The target is a YlbF family regulator from a Clostridiales bacterium.

Target sequence: MPEEKTTETAILQMAGSLGRLIREDERYAKLTAAQNAYREDEELNRLIAEYNAQQTALSAAYAEKDRDNDAIRSIDARINTLYMEITENENYKNYVEAKELFDALISEVNDEIMFNITGEYPHHCGGECSGCSGCG

Starting minibinder sequence: SAHAEAVHLTKKTIEAAEINAHSDDFKRVVKEAKEEAEELPKVSDDELLEFRANLLSQLEALLSGGDPHVEQAYELLLGVYERAKAAQ

Predicted complex (target, then binder):
């Protein structure tokens, strides 16, 4: 076994090899394509921008001393319509799904690394009580 | 009522976070919050304030990951929380 320059150098070379494998994985390619389609969908981006603005307007309308109940009802109805249009948009759905799959891959990679360091797979916070001490 | 209004606004904020939740940890936090929010009509005003504070704390813990969508959801919920706290 060659005594290379440092343990740091060997660790970084392995990390680089791992990164190249992940880059070649079809989940990364699908995420990249879905991100581009999501970003380029001008209608979806307009809907999300209006949705977020309407959510802020709803909160502000409830905070006003002299409430306009007709305005509140109109804002609430518009929010519901926008939510449906956004969540049914194909580019939105494709991006969310591709992102979920890629993030799951990264999580599995991290878990495998931690298993080989500690001998145990990590417990993810928010899901398990018995193994999640000090999480926070 | 003030309680019903607070529940409604809290649920709407969770929906907005859901639209922007793309990472596994963020989606998990929001999904759990959405499920727990179904019980909010039945809880006290203090419990509702505690629910929002706990959700803010969970989102704050995710901010270190650098996800701008977590930051956006955190700011929206913080605004709703601060207004509700000041009104009560």
């Amino acid at each position: 076994m060659p005594e290379e320059k440092t343990t740091e150098t060997a660790i970084l070379q392995m990390a680089g090899s791992l990164g190249r494998l992940i880059r070649e994985d079809e989940r990364y390619a699908k995420l990249t394509a879905a991100q581009n389609a999501y970003r380029e969908d001008e209608e979806l981006n307009r809907l999300i921008a209006e949705y977020n603005a309407q959510q802020t307007a709803l909160s502000a309308a409830y905070a006003e001393k002299d409430r306009d109940n007709d305005a509140i009802r109109s804002i609430d109805a518009r929010i519901n319509t926008l939510y449906m249009e956004i969540t049914e948009n194909e580019n939105y759905k494709n991006y969310v799904e591709a992102k979920e799959l890629f993030d799951a891959l990264i999580s599995e990679v991290n878990d495998e690394i931690m298993f080989n360091i500690t001998g145990e797979y990590p417990h993810h916070c928010g899901g398990e009580c018995s193994g999640c001490s000090g999480c926070g | 009522s003030a309680h019903a209004e607070a529940v409604h606004l809290t649920k709407k904020t969770i929906e907005a976070a859901e639209i922007n939740a793309h990472s596994d940890d963020f989606k998990r936090v929001v999904k759990e919050a959405k499920e727990e929010a179904e019980e909010l009509p039945k809880v006290s005003d203090d419990e509702l304030l505690e629910f929002r504070a706990n959700l803010l704390s969970q989102l704050e813990a995710l901010l270190s990951g650098g996800d701008p969508h977590v930051e956006q959801a955190y700011e929206l919920l913080l605004g709703v929380y601060e207004r509700a706290k000041a009104a009560q």

Every structure and every effect on binding described here is a computed prediction, not a measurement.

The first design makes the binder replacements E18R+E32Q+L76V and scores far below the starting sequence. E18, on helix 1, hydrogen-bonds to target Y83, while E32 on helix 2 has no steady partner and L76 on helix 4 only grazes target Q55 and T56. The variant cannot be placed reliably on the target. Losing the carboxylate beside the tyrosine hydroxyl is a plausible cause, but the three changes are not separated.

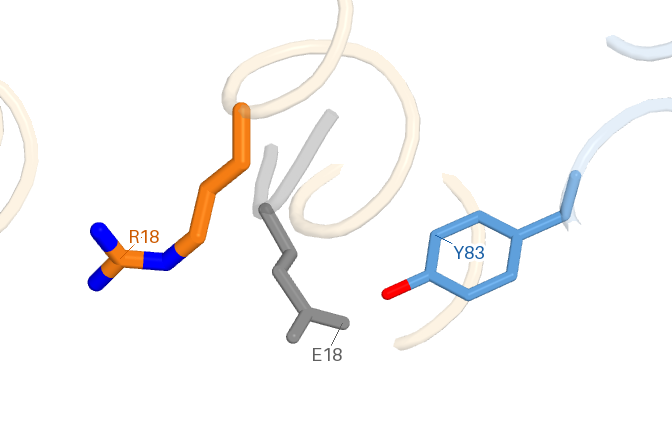
E18R beside target Y83, with the old side chain in gray, the new one in orange and the target in blue. Only one of the repeated predictions is pictured each time, with dashes for its possible hydrogen bonds; a bond that most other predictions lack is treated as absent in the text.

With D24K, predicted affinity falls sharply. Binder D24, on helix 2, lies against target D103, so a lysine might seem to turn repulsion into attraction. Yet no dependable binding mode emerges, and the original contacts do not explain why.

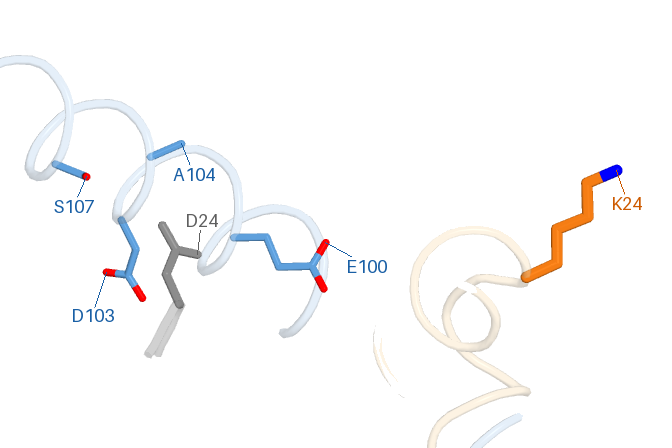
D24K overlaid on the earlier pose, near target E100, D103, A104 and S107.

E5Q is expected to hurt considerably. On helix 1, E5 rests against target Y62 and forms a salt bridge with R67 in a target loop. Glutamine has nearly the same shape but no charge, and the complex becomes uncertain, which suggests that the ion pair matters.

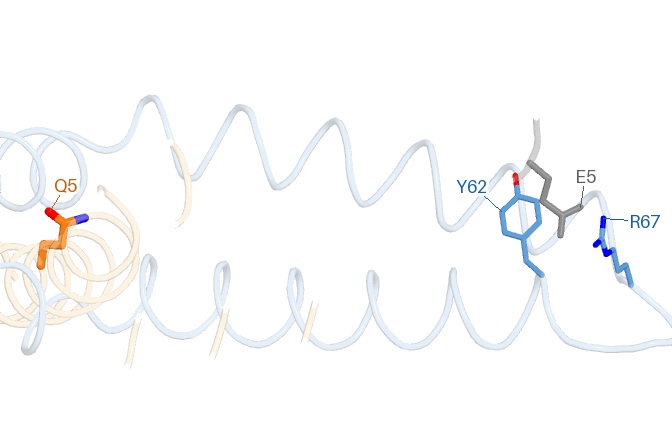
E5Q overlaid on the earlier pose, with target Y62 and R67.

The calculation strongly disfavors K12L+A61S. K12, midway along helix 1, uses both parts of a lysine: its carbon chain lies against target L58 and I79, and its amine pairs with D76 and hydrogen-bonds to N80. Its backbone also bonds to target Q55. Leucine offers hydrocarbon without the polar tip, and the variant finds no settled position. Since A61 on helix 3 has no steady target contact, K12L is the likelier cause.

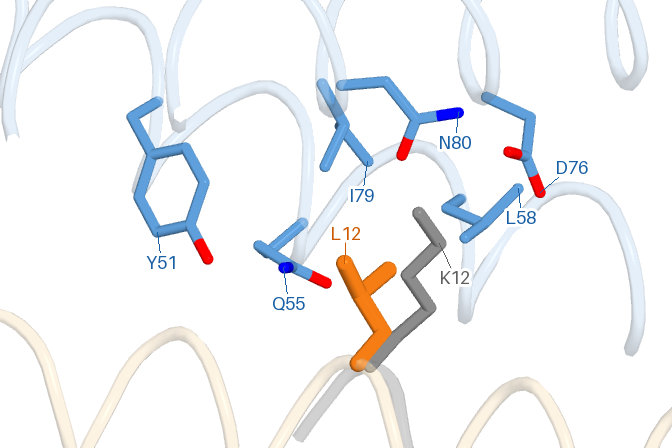
K12L overlaid on the earlier pose, among target Q55, L58, D76, I79 and N80.

The S23V design is expected to be a much weaker binder than the start. S23 sits in the loop after helix 1 without a lasting target contact, so contacts do not explain why the modelled complex loses definition. A branched valine may distort the turn between the helices.

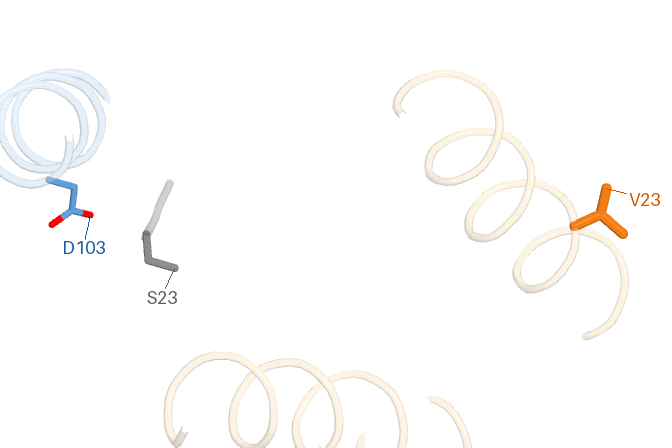
S23V overlaid on the earlier pose, near target D103.

H8N+I19Q+N20S, all on helix 1, scores far lower, and the starting sequence remains the running best. H8 lies against target Y62 and hydrogen-bonds to D76, I19 nestles among target Y51, Y83 and I86, and N20 brushes target I48 and N52. No trustworthy arrangement is found for the variant. A polar amide probably suits the hydrophobic site of I19 poorly, though losing the histidine could matter as much.

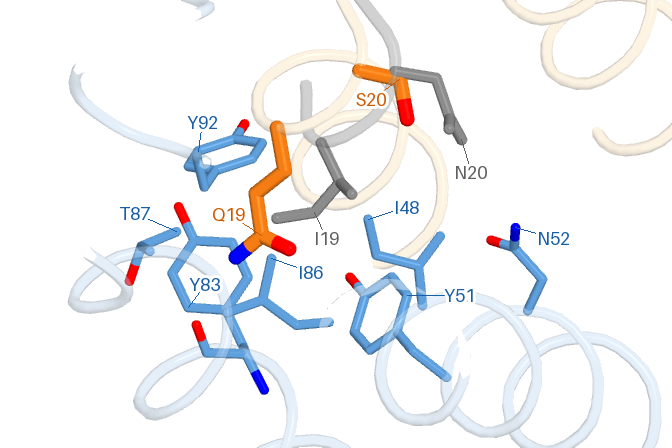
I19Q and N20S overlaid on the earlier pose, with target I48, Y51, N52, Y83 and I86.

With E5D, predicted affinity rises, and this design becomes the running best. Aspartate, one methylene shorter, retains both the contact with target Y62 and the salt bridge to R67. Elsewhere, binder E15 gains a hydrogen bond to target Y51, and binder Q72 and R83 settle against target N52 and A63, respectively. The shorter acid may let the binder seat a little differently while preserving the charge that glutamine lacks.

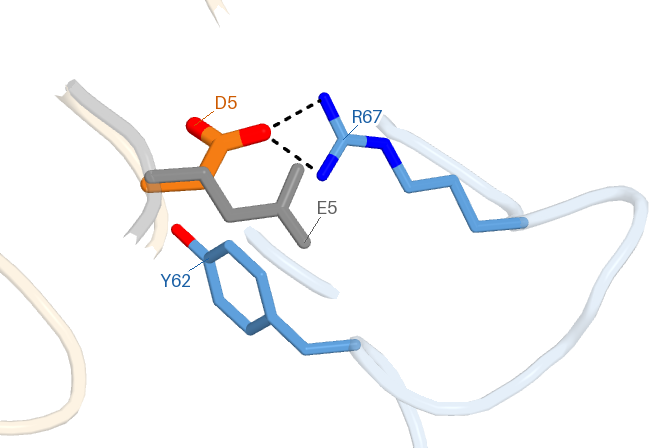
E5D with target Y62 and R67.

Added to the D5 design, L9A+E15R+K27R is heavily disfavored by the calculation. On helix 1, L9 covers target L58 and Y62, and E15 lies against target Y51 and Y83, hydrogen-bonding to the former. K27 on helix 2 only skims the target around K99. Alanine would give up hydrophobic surface, and arginine would put a larger, oppositely charged group by the tyrosines. Either could account for the lack of a well-defined complex.

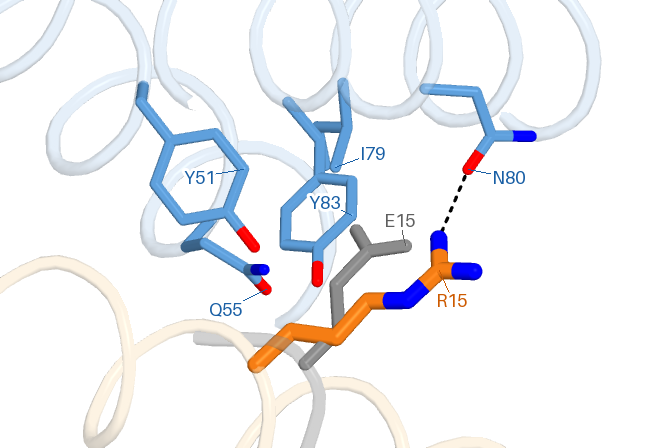
E15R among target Y51, Q55, I79, N80 and Y83.

D5E+A16I+K31L scores far below the running best. Binder A16 sits against target Y51 and Q55, close enough for its backbone to hydrogen-bond to Y51, whereas K31 on helix 2 hardly meets the target. D5E undoes the earlier gain, but glutamate there allows a defined complex in the starting design, and this variant has none. Crowding by isoleucine at position 16 is therefore a reasonable inference.

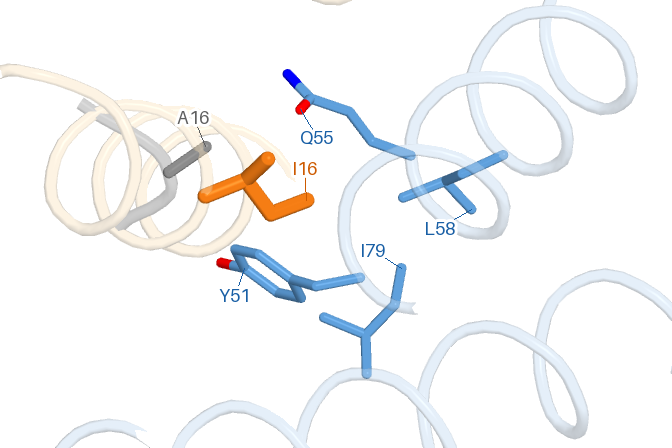
A16I with target Y51, Q55, L58 and I79.

D24S+L76A is expected to help, and both replacements join D5 in the running best. Serine at 24 hydrogen-bonds to target D103, putting a small neutral donor where one acid faced another. Alanine at 76 gives up the leucine's contact with target T56, and binder L9, I19 and Q72 lose contact with target L58, I86 and N52, respectively. The serine may relieve repulsion without the bulk of a lysine, although its share of the gain is not isolated.

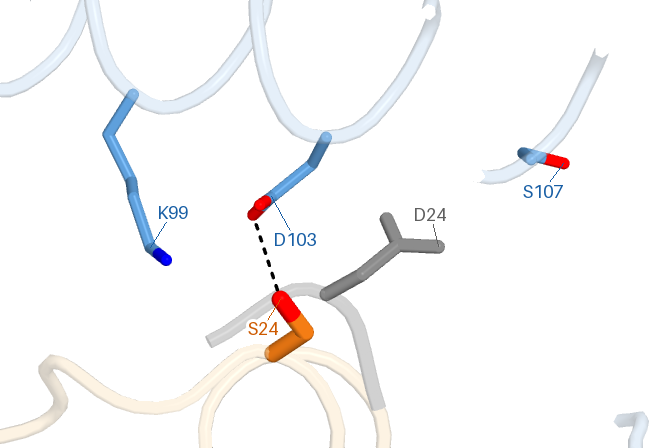
D24S near target K99, D103 and S107.

With E15Q+I19T+Q58E, predicted affinity falls steeply. In the running best, E15 hydrogen-bonds to target Y51 and Q55, and both E15 and I19 lean on target Y51 and Y83. Binder Q58, on helix 3, has no regular partner. Neutralizing E15 while making residue 19 smaller and more polar probably loosens the hold on the two tyrosines, but the variant's placement is too uncertain to show this.

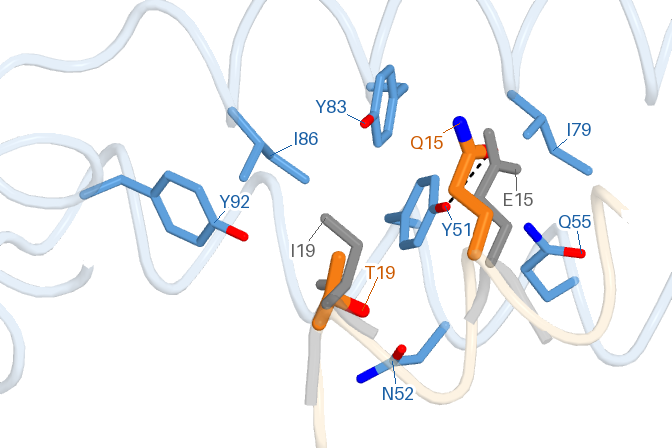
E15Q and I19T with target Y51, Q55, Y83, I86 and Y92.

D5E+E32R+K34R scores about level with the running best and is not carried forward. Glutamate at 5 keeps the same contacts with target Y62 and R67. The two helix 2 positions touch the target faintly at most, and hydrogen bonds from binder E18 to target Y83 and from binder R83 to target S59 disappear. Either acid thus seems workable at position 5 here, unless the other replacements mask a difference.

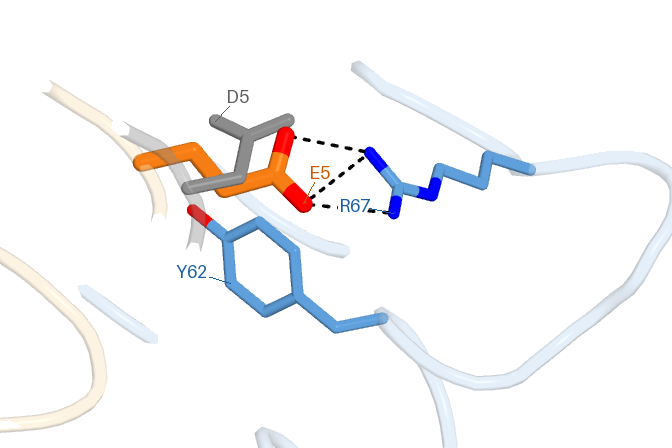
D5E with target Y62 and R67.

The K12R+E15Q design is expected to be a weaker binder than the running best. Arginine keeps the lysine's contacts with target L58 and I79 and engages D76 through both a salt bridge and a hydrogen bond to its backbone, but the bonds to target Q55 and N80 are lost. Glutamine at 15 stays against both tyrosines and still bonds to target Y51, though no longer to Q55. Binder R83 also loses its bond to target S59. Added packing by binder H8, L9 and A16 apparently does not make up for the thinner polar network.

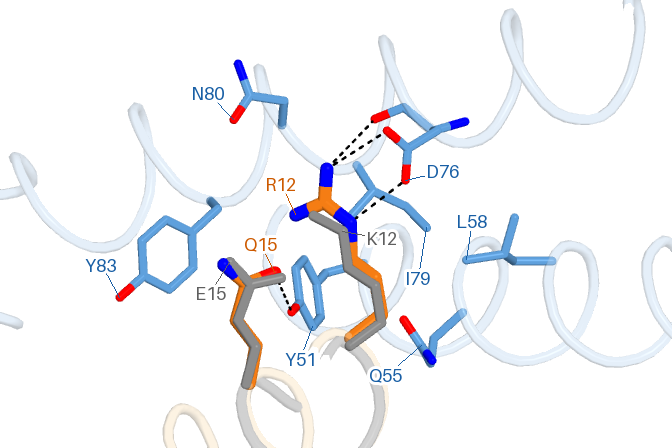
K12R and E15Q among target Y51, Q55, L58, D76, I79, N80 and Y83.

N20Q+R28N+E32A is expected to hurt greatly. In the running best, N20 hydrogen-bonds to target N52, whereas the longer glutamine merely brushes target I48 and N52. Binder A16 also loses its backbone bond to target Y51, although binder L9 regains target L58. Positions 28 and 32, on helix 2, make little or no contact, so the lost hydrogen bonds are the more plausible explanation.

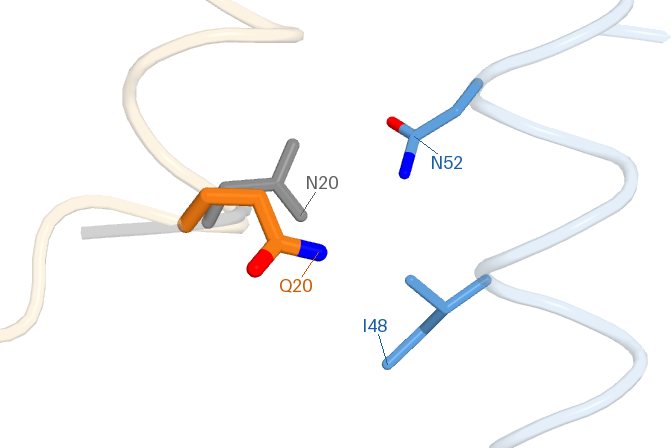
N20Q with target I48 and N52.

K12R+E35K+R52I is favored by the calculation and becomes the running best. Here R12 makes the salt bridge to target D76 and the hydrogen bond to its backbone while retaining the bonds to Q55 and N80, and it lies along target Q55, L58 and I79. Binder L9 and I19 regain target L58 and I86, although binder R83 again lets go of target S59. Positions 35 and 52, on helices 2 and 3, have no steady target contact before or after. Arginine is thus the likeliest source of the gain, and glutamine of the loss with K12R+E15Q, though neither is tested alone.

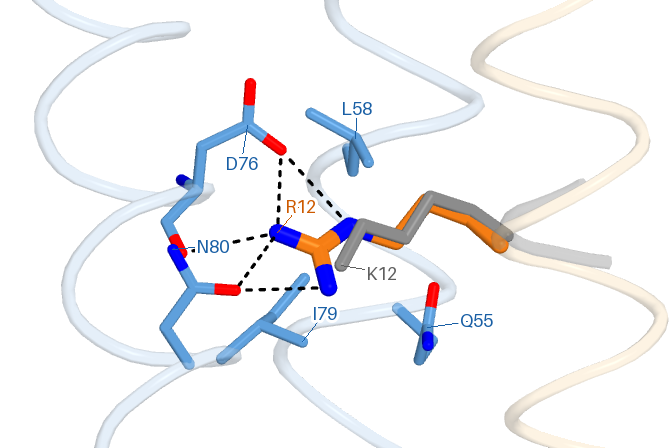
K12R among target Q55, L58, D76, I79 and N80.

With E15D+I19N+H69F, predicted affinity falls far below that of the running best. By now binder I19 is surrounded by target I48, Y51, Y83, I86 and Y92, a largely hydrophobic site that probably suits asparagine poorly. Aspartate at 15 may be too short to keep the hydrogen bonds to target Y51 and Q55, while H69 on helix 4 only grazes target N52. The variant has no reliable placement, so these causes cannot be told apart.

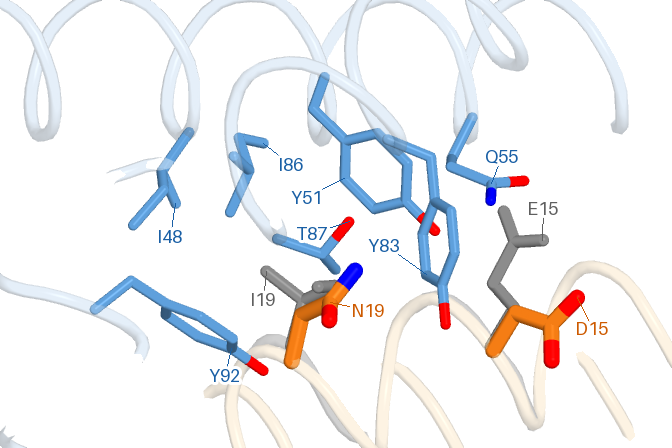
I19N and E15D overlaid on the earlier pose, with target I48, Y51, Q55, Y83, I86 and Y92.

The best design overall carries E5D+K12R+D24S+E35K+R52I+L76A. It scores far above the start, and its interface is predicted with confidence.

Final minibinder sequence: SAHADAVHLTKRTIEAAEINAHSSDFKRVVKEAKKEAEELPKVSDDELLEFIANLLSQLEALLSGGDPHVEQAYEALLGVYERAKAAQ

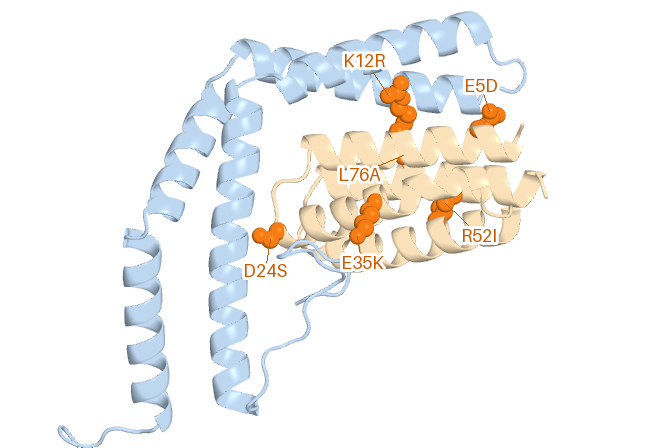
The final complex, with the target in pale blue, the binder in pale orange and the side chains that differ from the start as orange spheres.

Against this target, the predictions favor an interface carried mainly by binder helix 1. Position 5 needs an acid for target R67, with aspartate preferred in the only direct comparison. Binder H8 and L9 cover target Y62, and position 12 suits a long basic side chain, probably arginine, that crosses target L58 and I79 to reach D76 and N80. Around target Y51 and Y83, the favored set is a hydrogen-bonding glutamate at 15 and 18, a small alanine at 16 and a hydrophobic isoleucine at 19. Asparagine at 20 bonds to target N52, and a small neutral serine appears to suit position 24.

The clearest things to avoid, each disfavored on its own, are a neutral amide at 5, valine at loop position 23 and lysine at 24. Designs with several replacements also argue, less directly, against removing the charge at 12, altering the glutamates at 15 and 18, adding bulk at 16, making 19 polar or changing the length of the side chain at 20.